Designing a nanobody against an opium poppy repeat protein

The target is the pentacotripeptide-repeat region of a PRORP domain-containing protein from Papaver somniferum: MEGRGISANIGMYSILICGYCKAGKLEDARKLFNEISSKGLAPDVVTYTTMIDGFLRRKMLSAANKLIIEMEEKGCLPDARTYDTIIKGFFIAKETDKALHYLVKMREKEFVPCDSVVSLLTNELKNL

The starting binder is a nanobody: QVQLQESGGGLVQSGGSLRLSCAASRNDEDLLIFGWYRQAPGNQRELVASIAGNGWTDYVDSVKGRFTISRDIAENTVYLQMNSLNPEDTAVYYCKGLYLRSRKLVGYWGKGTQVTVSS

Folding the sequences together gives this model.
């Protein structure tokens, strides 16, 4: 980031991290994410969700899981988008038990799954 | 466990209509998706229509515009309205519910109901 004293808000980090993830530059995204705390900032729900999505798309399941745990430990509560991201990522990775674990949590929070999660559940209906 | 019971099958002339019902033995918030399947003689059982807990529906192309899946939550029953039937719709129709039980997906099948469409 340029210059000390630039008021880099967490939204700017989230945009940059998302851009690097979409470009397939996951390690650059990871460096930016790790930089957040050194700048005296804390990741918000959007920033955590973006980085988790990046890990899951690359099937870096251990890294994704560690970040999900950190998110909760830091008091950053997952929202509906976060649960959708986690559930989709684990379903696509064939980690059905983990996906279902988070589906249970999502329902306990009274969140409704998005269309793509429902589509993945429809596929499970065909296989069972 | 959940028991599913189909009704509404029978013999109907081509161009006719039938309404299938699938009653579940209990109202259960663990239901994720409900599906209607059919199995024609000599064929594998195929999913025809589905309805998710949030109300989203899906259909195979061969029945779009003719079949409608719906749910009566108060009566714990799912319906398949079948219009403009043709002989190719002849099959045993099954309902299936996909439930989230003890952090596992569990499917329960009905016993099936025969639909026969004559020329």
């Amino acid at each position: 980031m340029e210059g000390r004293g630039i008021s880099a808000n967490i939204g700017m980090y989230s945009i940059l991290i998302c851009g690097y993830c979409k470009a397939g530059k996951l390690e650059d995204a990871r460096k930016l994410f790790n930089e957040i705390s050194s700048k005296g900032l804390a990741p918000d729900v959007v920033t955590y969700t973006t980085m988790i999505d990046g890990f899951l798309r690359r099937k870096m399941l251990s890294a994704a899981n560690k970040l999900i745990i950190e998110m909760e430990e830091k008091g950053c509560l997952p929202d509906a988008r976060t649960y959708d991201t986690i559930i989709k990522g684990f379903f696509i990775a064939k980690e059905t038990d983990k996906a279902l674990h988070y589906l249970v949590k999502m329902r306990e929070k009274e969140f409704v799954p998005c269309d793509s999660v429902v589509s993945l559940l429809t596929n499970e209906l065909k296989n069972l | 466990q959940v028991q599913l019971q189909e009704s509404g099958g029978g013999l109907v002339q081509s161009g006719g209509s039938l309404r299938l019902s699938c009653a579940a033995s209990r109202n259960d918030e663990d239901l994720l998706i409900f599906g209607w399947y059919r199995q024609a003689p000599g064929n594998q059982r195929e999913l025809v229509a589905s309805i998710a807990g949030n109300g989203w529906t899906d259909y195979v192309d061969s029945v779009k515009g003719r079949f409608t899946i719906s749910r009566d939550i108060a009566e714990n029953t799912v319906y398949l309205q079948m219009n403009s039937l043709n002989p190719e719709d002849t099959a045993v129709y099954y309902c299936k519910g996909l439930y989230l039980r003890s952090r596992k997906l569990v499917g329960y099948w009905g016993k099936g109901t025969q639909v026969t469409v004559s020329s």

The site is largely helical and runs from target Asp97 to Leu128, with exposed leucines and valines among charged residues such as Arg107. The nanobody meets it with its three CDR loops and part of its framework. Numbering is sequential along each chain. Nothing here was measured: every structure and outcome is computed. Each step makes replacements in the binder and is compared with the working design, the best so far.

Step 1. What happens on changing glycine 35 to lysine in CDR1 and lysine 104 to tryptophan in CDR3? They graze target Leu125 and Leu100, respectively.

Prediction: Computed binding goes down, and the variant cannot be placed reliably. A charged chain may fit poorly beside target Leu125, but either replacement could be responsible.

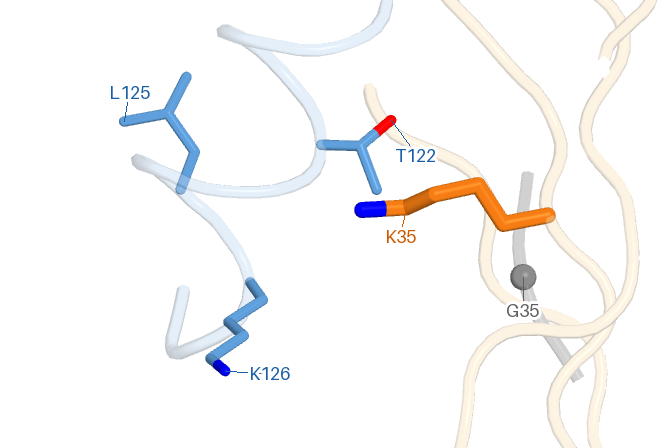
Glycine 35 to lysine near target Thr122, Leu125 and Lys126, with the old side chain gray, the new one orange and target residues blue. Throughout, dashed lines are the polar contacts of just the one model drawn; the text goes by what most predictions agree on, which may be fewer bonds.

Step 2. What about leucine 31 to aspartate and leucine 100 to isoleucine? The first skims target Arg107, while the second rests on target Leu100, Leu103 and Val104.

Prediction: The pair outperforms in silico and enters the working design. Binder Asp31 forms a salt bridge and a backbone hydrogen bond with target Arg107, while binder Ile100 touches only target Leu100. Pairing opposite charges is a plausible benefit, though neither replacement is tested alone.

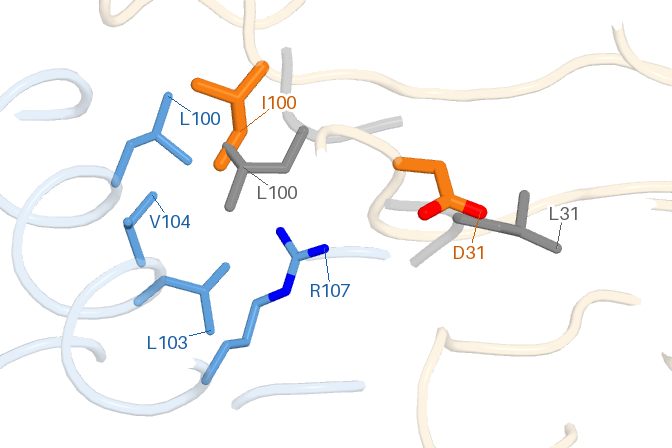
Leucine 31 to aspartate and leucine 100 to isoleucine, with target Leu100, Leu103, Val104 and Arg107.

Step 3. How does aspartate 30 to arginine fare? The aspartate has only a glancing contact with target Arg107.

Prediction: The replacement is predicted to be harmless, but is not kept. It puts a positive charge near target Arg107, and perhaps the flexible side chains ease the repulsion by reaching into water.

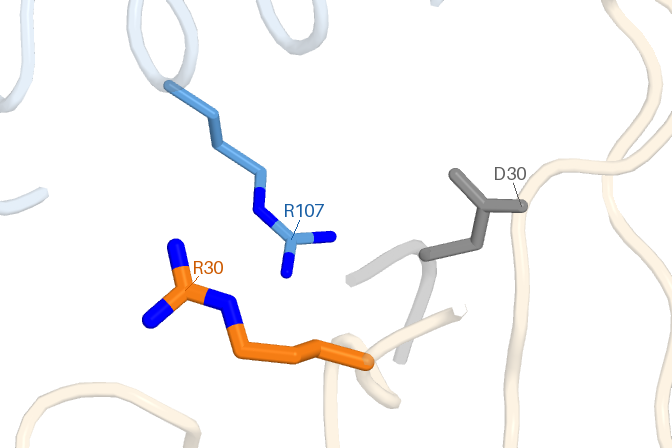
Aspartate 30 to arginine beside target Arg107, with the old binder laid onto the new pose.

Step 4. What follows from aspartate 30 to serine with aspartate 31 to threonine? The first brushes target Arg107, and the second holds it by a salt bridge and a backbone hydrogen bond.

Prediction: The variant ranks about level and is set aside. Both new residues make backbone hydrogen bonds to target Arg107. The salt bridge disappears, so it seems dispensable, at least with these bonds present.

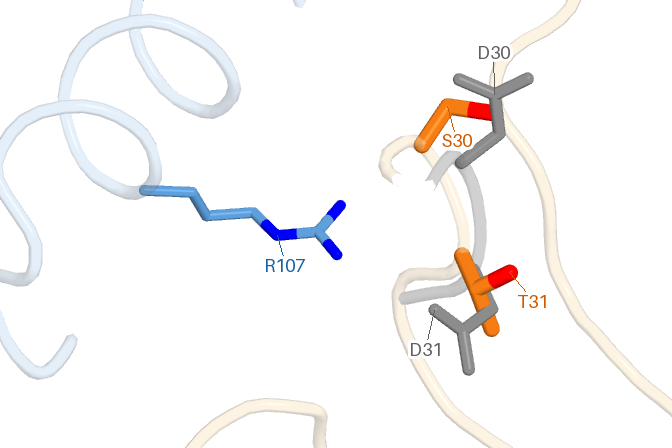
Aspartate 30 to serine and aspartate 31 to threonine, with target Arg107.

Step 5. What is the effect of isoleucine 33 to threonine and lysine 96 to leucine? The isoleucine lies against target Thr122 and Leu125. The lysine leans on target Leu125 and hydrogen-bonds to the backbone there and at Leu128.

Prediction: This is computed to be unfavorable, with no dependable binding arrangement. Threonine offers less hydrophobic surface, and leucine's side chain cannot donate hydrogen bonds. Either loss could matter.

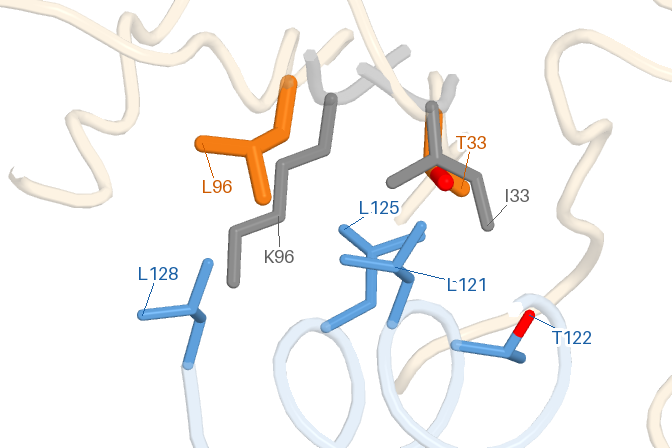
Isoleucine 33 to threonine and lysine 96 to leucine, with target Leu121, Thr122, Leu125 and Leu128.

Step 6. And glycine 35 to leucine with isoleucine 100 to lysine? The glycine grazes target Leu125, and the isoleucine sits against target Leu100.

Prediction: Computed binding goes down sharply, and the binder's placement becomes uncertain. Crowding at position 35 and a charge against a hydrophobic patch are both possible causes.

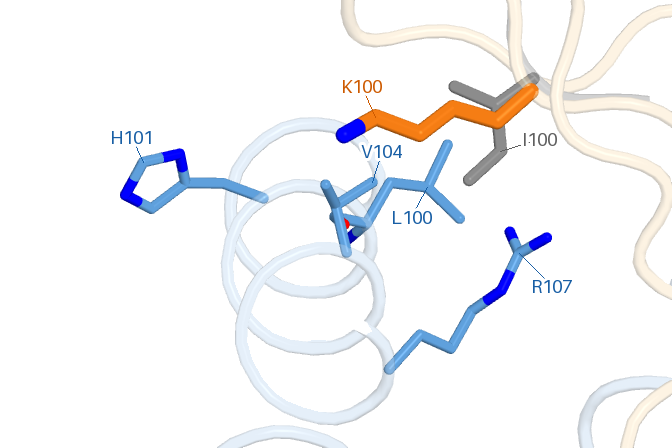
Isoleucine 100 to lysine near target Leu100, His101, Val104 and Arg107, with the variant laid onto the earlier pose.

Step 7. What does lysine 104 to methionine do? The lysine only just reaches target Leu100.

Prediction: Computed binding holds steady, and the working design stands. Methionine makes the same faint contact, suggesting that this peripheral position has little need of a charge.

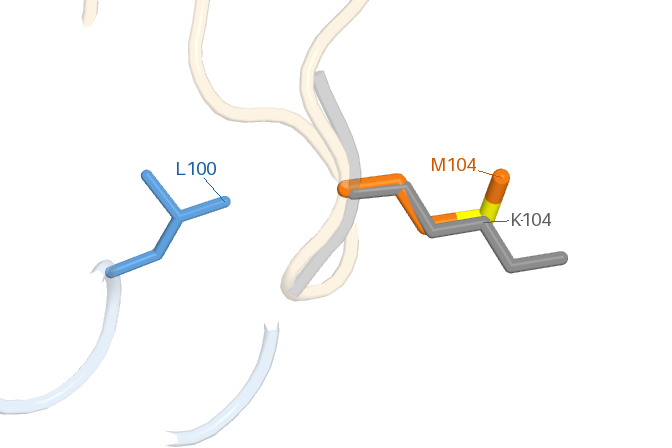
Lysine 104 to methionine beside target Leu100.

Step 8. What comes of aspartate 30 to arginine together with phenylalanine 34 to alanine? They lightly touch target Arg107 and Leu125, respectively.

Prediction: The variant ranks higher, and both replacements are carried forward. Binder Arg30 makes a backbone hydrogen bond to target Arg107 despite their like charges, while binder Asp31 loses its own. Ala34 still hardly meets the target. Since Arg30 alone was neutral, the gain seems to need the alanine, by itself or in combination. The contacts do not show why.

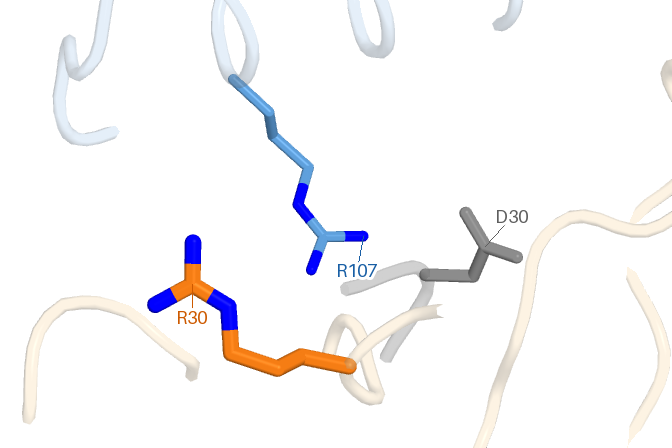
Aspartate 30 to arginine near target Arg107, with the old binder laid onto the new pose.

Step 9. How does leucine 32 to tyrosine compare? This CDR1 leucine nestles against target Leu103, Arg107 and Leu121.

Prediction: It outperforms in silico by a wide margin and joins the working design. The tyrosine contacts target Leu103 and Arg107, though no longer Leu121, and binder Asp31 regains its backbone hydrogen bond to Arg107. A broad aromatic ring probably suits a surface formed by a leucine and an arginine, and may also steady the loop.

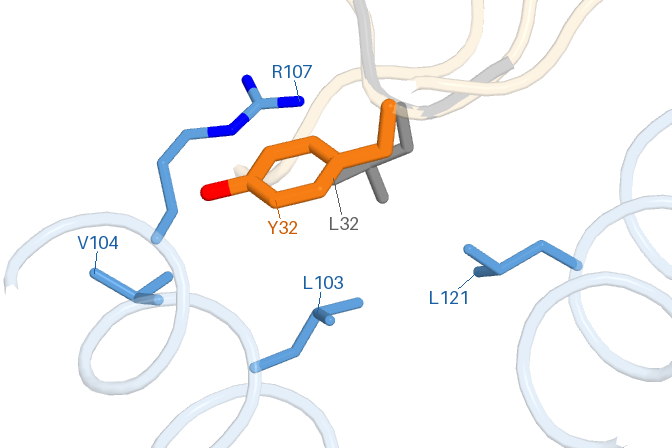
Leucine 32 to tyrosine, with target Leu103, Val104, Arg107 and Leu121.

Step 10. What about tyrosine 32 to glycine and isoleucine 33 to proline? The tyrosine covers target Leu103 and Arg107, and the isoleucine meets target Leu121, Thr122 and Leu125.

Prediction: The pair is predicted to be very harmful. Proline keeps the isoleucine's partners, but glycine has no lasting contact. Binder residues 30 and 31 lose their backbone hydrogen bonds to target Arg107, and new salt bridges to it from binder Glu29 and Asp31 do not compensate. The missing ring is a likely cause, although proline may also distort the loop.

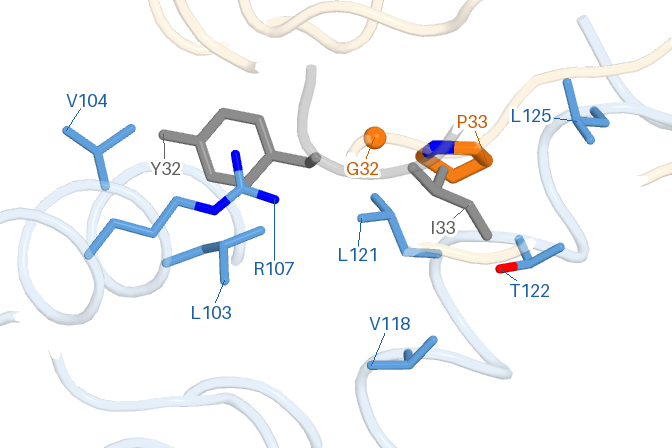
Tyrosine 32 to glycine and isoleucine 33 to proline, with target Leu103, Arg107, Leu121, Leu125 and neighbors.

Step 11. What happens with asparagine 54 to serine in CDR2 and arginine 103 to aspartate in CDR3? The asparagine touches target Val112 and hydrogen-bonds to the backbone of Pro113. The arginine lies along target Asp97 and His101.

Prediction: Computed binding is little changed, and neither is kept. Serine merely skims target Val112 and Val118, while aspartate keeps the arginine's partners. Binder Lys104 gains a salt bridge to target Asp97, which may offset the lost hydrogen bond and the charge reversal.

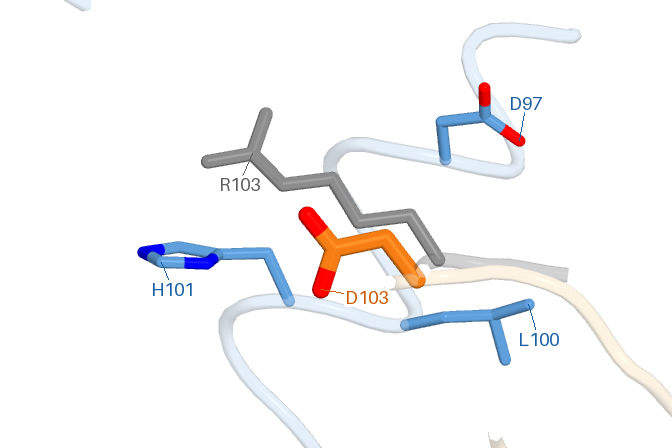
Arginine 103 to aspartate, with target Asp97, Leu100 and His101.

Step 12. How does glycine 53 to serine fare? This CDR2 glycine has no consistent target contact.

Prediction: It is computed to be neutral and is left out. Serine grazes target Arg107 and Pro113, binder Asn54 gains a hydrogen bond to target Asp115, and binder Trp56 reaches target Ser119. Added contacts at this edge apparently count for little.

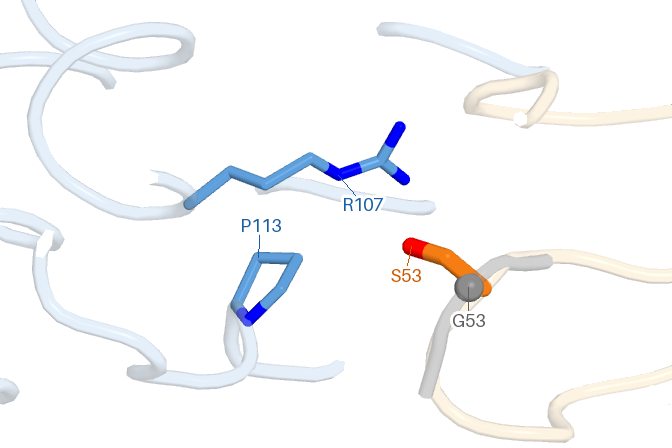
Glycine 53 to serine, with target Arg107 and Pro113.

Step 13. What follows from glycine 35 to methionine and asparagine 54 to valine? The glycine brushes target Leu125, and the asparagine engages target Val112 and the Pro113 backbone.

Prediction: The variant ranks much lower. Methionine presses on target Leu125, while valine has no steady partner. Binder Tyr32 gains target Val104, but binder Ile33 loses Thr122, and framework Tyr37 and Leu47 lose their holds on the target's Leu125 backbone and Lys126. The added bulk may wedge the surfaces apart, though valine could share the blame.

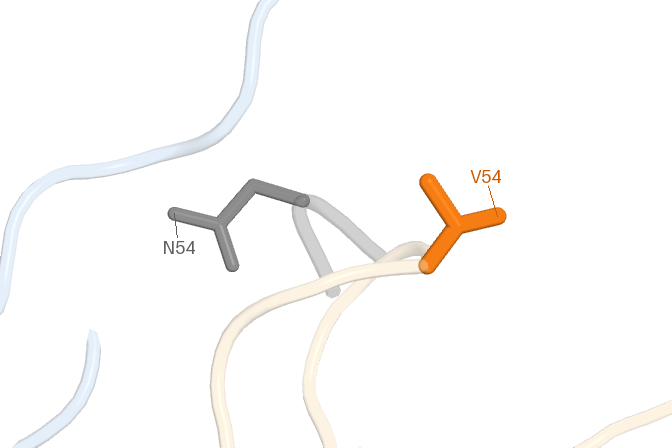
Asparagine 54 to valine, with the old binder laid onto the new pose and no target residue near enough to draw.

Step 14. And asparagine 54 to glycine with leucine 98 to lysine? The asparagine meets target Val112 and Pro113, and the CDR3 leucine fits against target Glu124, Leu125 and Leu128.

Prediction: This is computed to be strongly unfavorable, and the binder sits differently. Glycine makes a backbone hydrogen bond to target Arg107, while lysine retains only Leu128. A charge probably fits badly among these leucines, but the two effects cannot be separated.

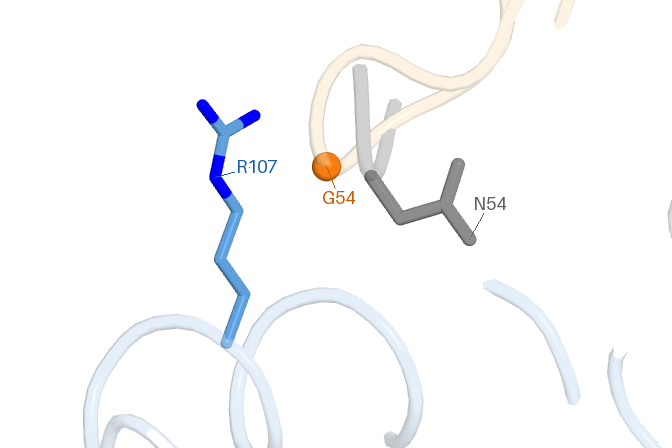
Asparagine 54 to glycine near target Arg107, with the old binder laid onto the new pose.

Step 15. What is the effect of tyrosine 32 to valine and arginine 103 to asparagine? The tyrosine rests on target Leu103 and Arg107, the arginine on target Asp97 and His101.

Prediction: Computed binding goes down steeply. Asparagine keeps the arginine's contacts, but valine scarcely reaches target Leu103, Arg107 and Leu121, and binder Asp31 loses its backbone hydrogen bond. Since position 103 accepted aspartate in step 11, the smaller side chain at 32 is the likelier cause.

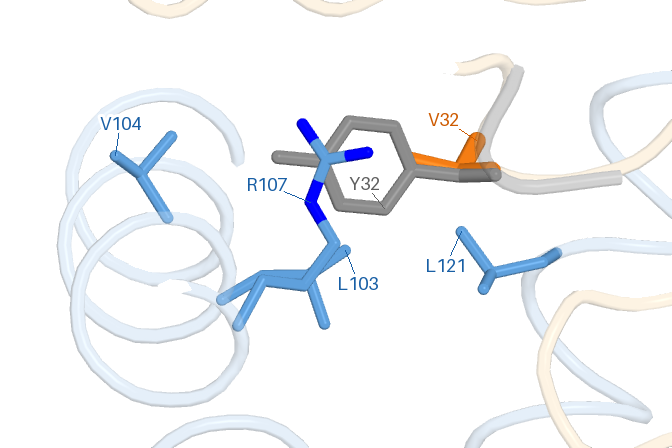
Tyrosine 32 to valine, with target Leu103, Val104, Arg107 and Leu121.

Step 16. What about glycine 35 to phenylalanine and arginine 103 to leucine? The glycine skims target Leu125, and the arginine contacts target Asp97 and His101.

Prediction: The pair underperforms in silico. Leucine keeps only target His101. Phenylalanine settles on target Leu125, while binder Ile33 loses that residue and the framework contacts of Tyr37 and Leu47 vanish. Gains at target Asp115 and Leu121 do not make up for it. The resemblance to step 13 suggests crowding at position 35.

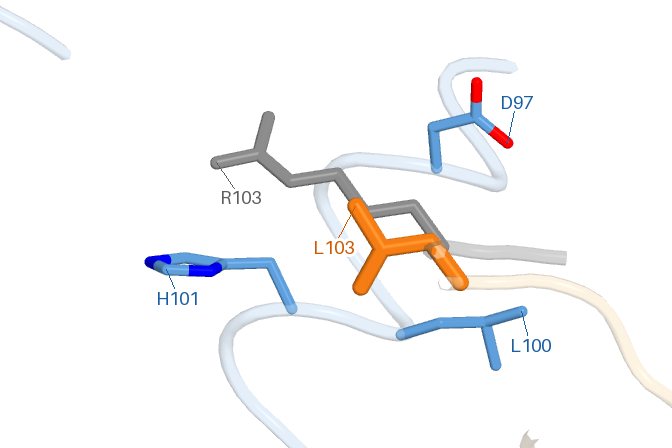
Arginine 103 to leucine, with target Asp97, Leu100 and His101.

Step 17. What comes of tryptophan 56 to valine and lysine 96 to leucine? The tryptophan touches target Val118. The lysine leans on target Leu125 and bonds to the backbone of Leu125 and Leu128.

Prediction: The pair is predicted to be harmless, but is not adopted. Valine still meets target Val118, and leucine rests on target Leu128. Binder Leu105 gains target Leu121, while binder Leu47 and Leu98 shed contacts. The lysine's hydrogen bonds thus appear replaceable, which casts suspicion on threonine 33 in step 5, although the working design has since changed.

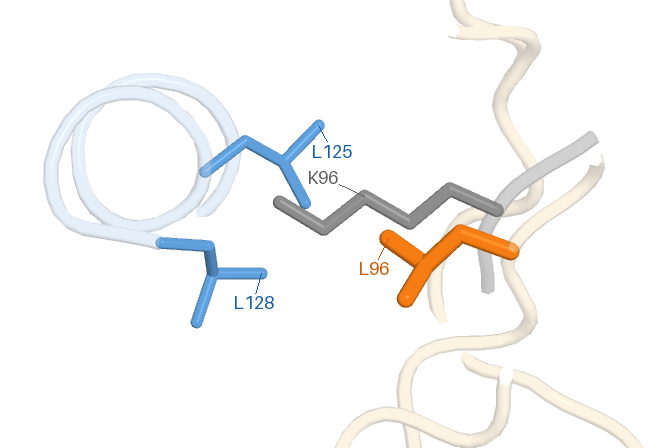
Lysine 96 to leucine, with target Leu125 and Leu128.

The best design is the one from step 9, carrying Arg30, Asp31, Tyr32, Ala34 and Ile100. It ranks far higher than the start, and its predicted interface is moderately confident: QVQLQESGGGLVQSGGSLRLSCAASRNDERDYIAGWYRQAPGNQRELVASIAGNGWTDYVDSVKGRFTISRDIAENTVYLQMNSLNPEDTAVYYCKGLYIRSRKLVGYWGKGTQVTVSS

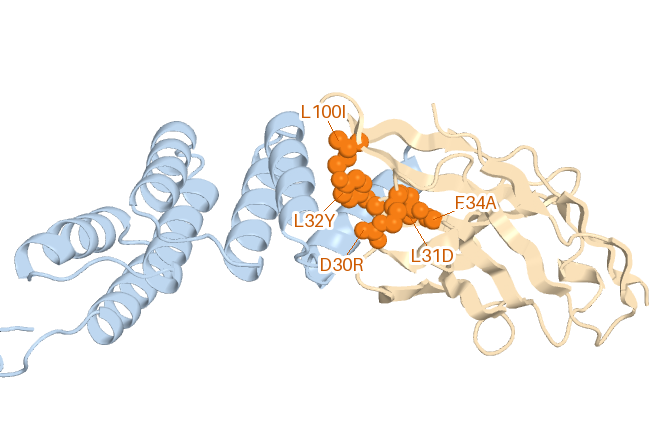
The final complex, with the target pale blue, the binder pale orange and side chains that differ from the start as orange spheres.

The predictions favor an aromatic side chain at binder position 32, against target Leu103 and Arg107. This is the clearest single gain, and nearby backbone hydrogen bonds to Arg107 seem more useful than salt bridges. They also favor hydrophobic residues at binder positions 33 and 98, around target Leu125, and at 100, on target Leu100, Leu103 and Val104, though that evidence comes from paired replacements.

Glycine looks safest at binder position 35, where it may leave room for framework Tyr37 to reach the target backbone, and alanine serves at 34. Binder positions 30, 53 and 104 appear tolerant, as do 56 and 96 in the final design, and 54 may prefer a small polar side chain. The predictions argue against shrinking position 32, enlarging 35 or putting lysine at 98 or 100.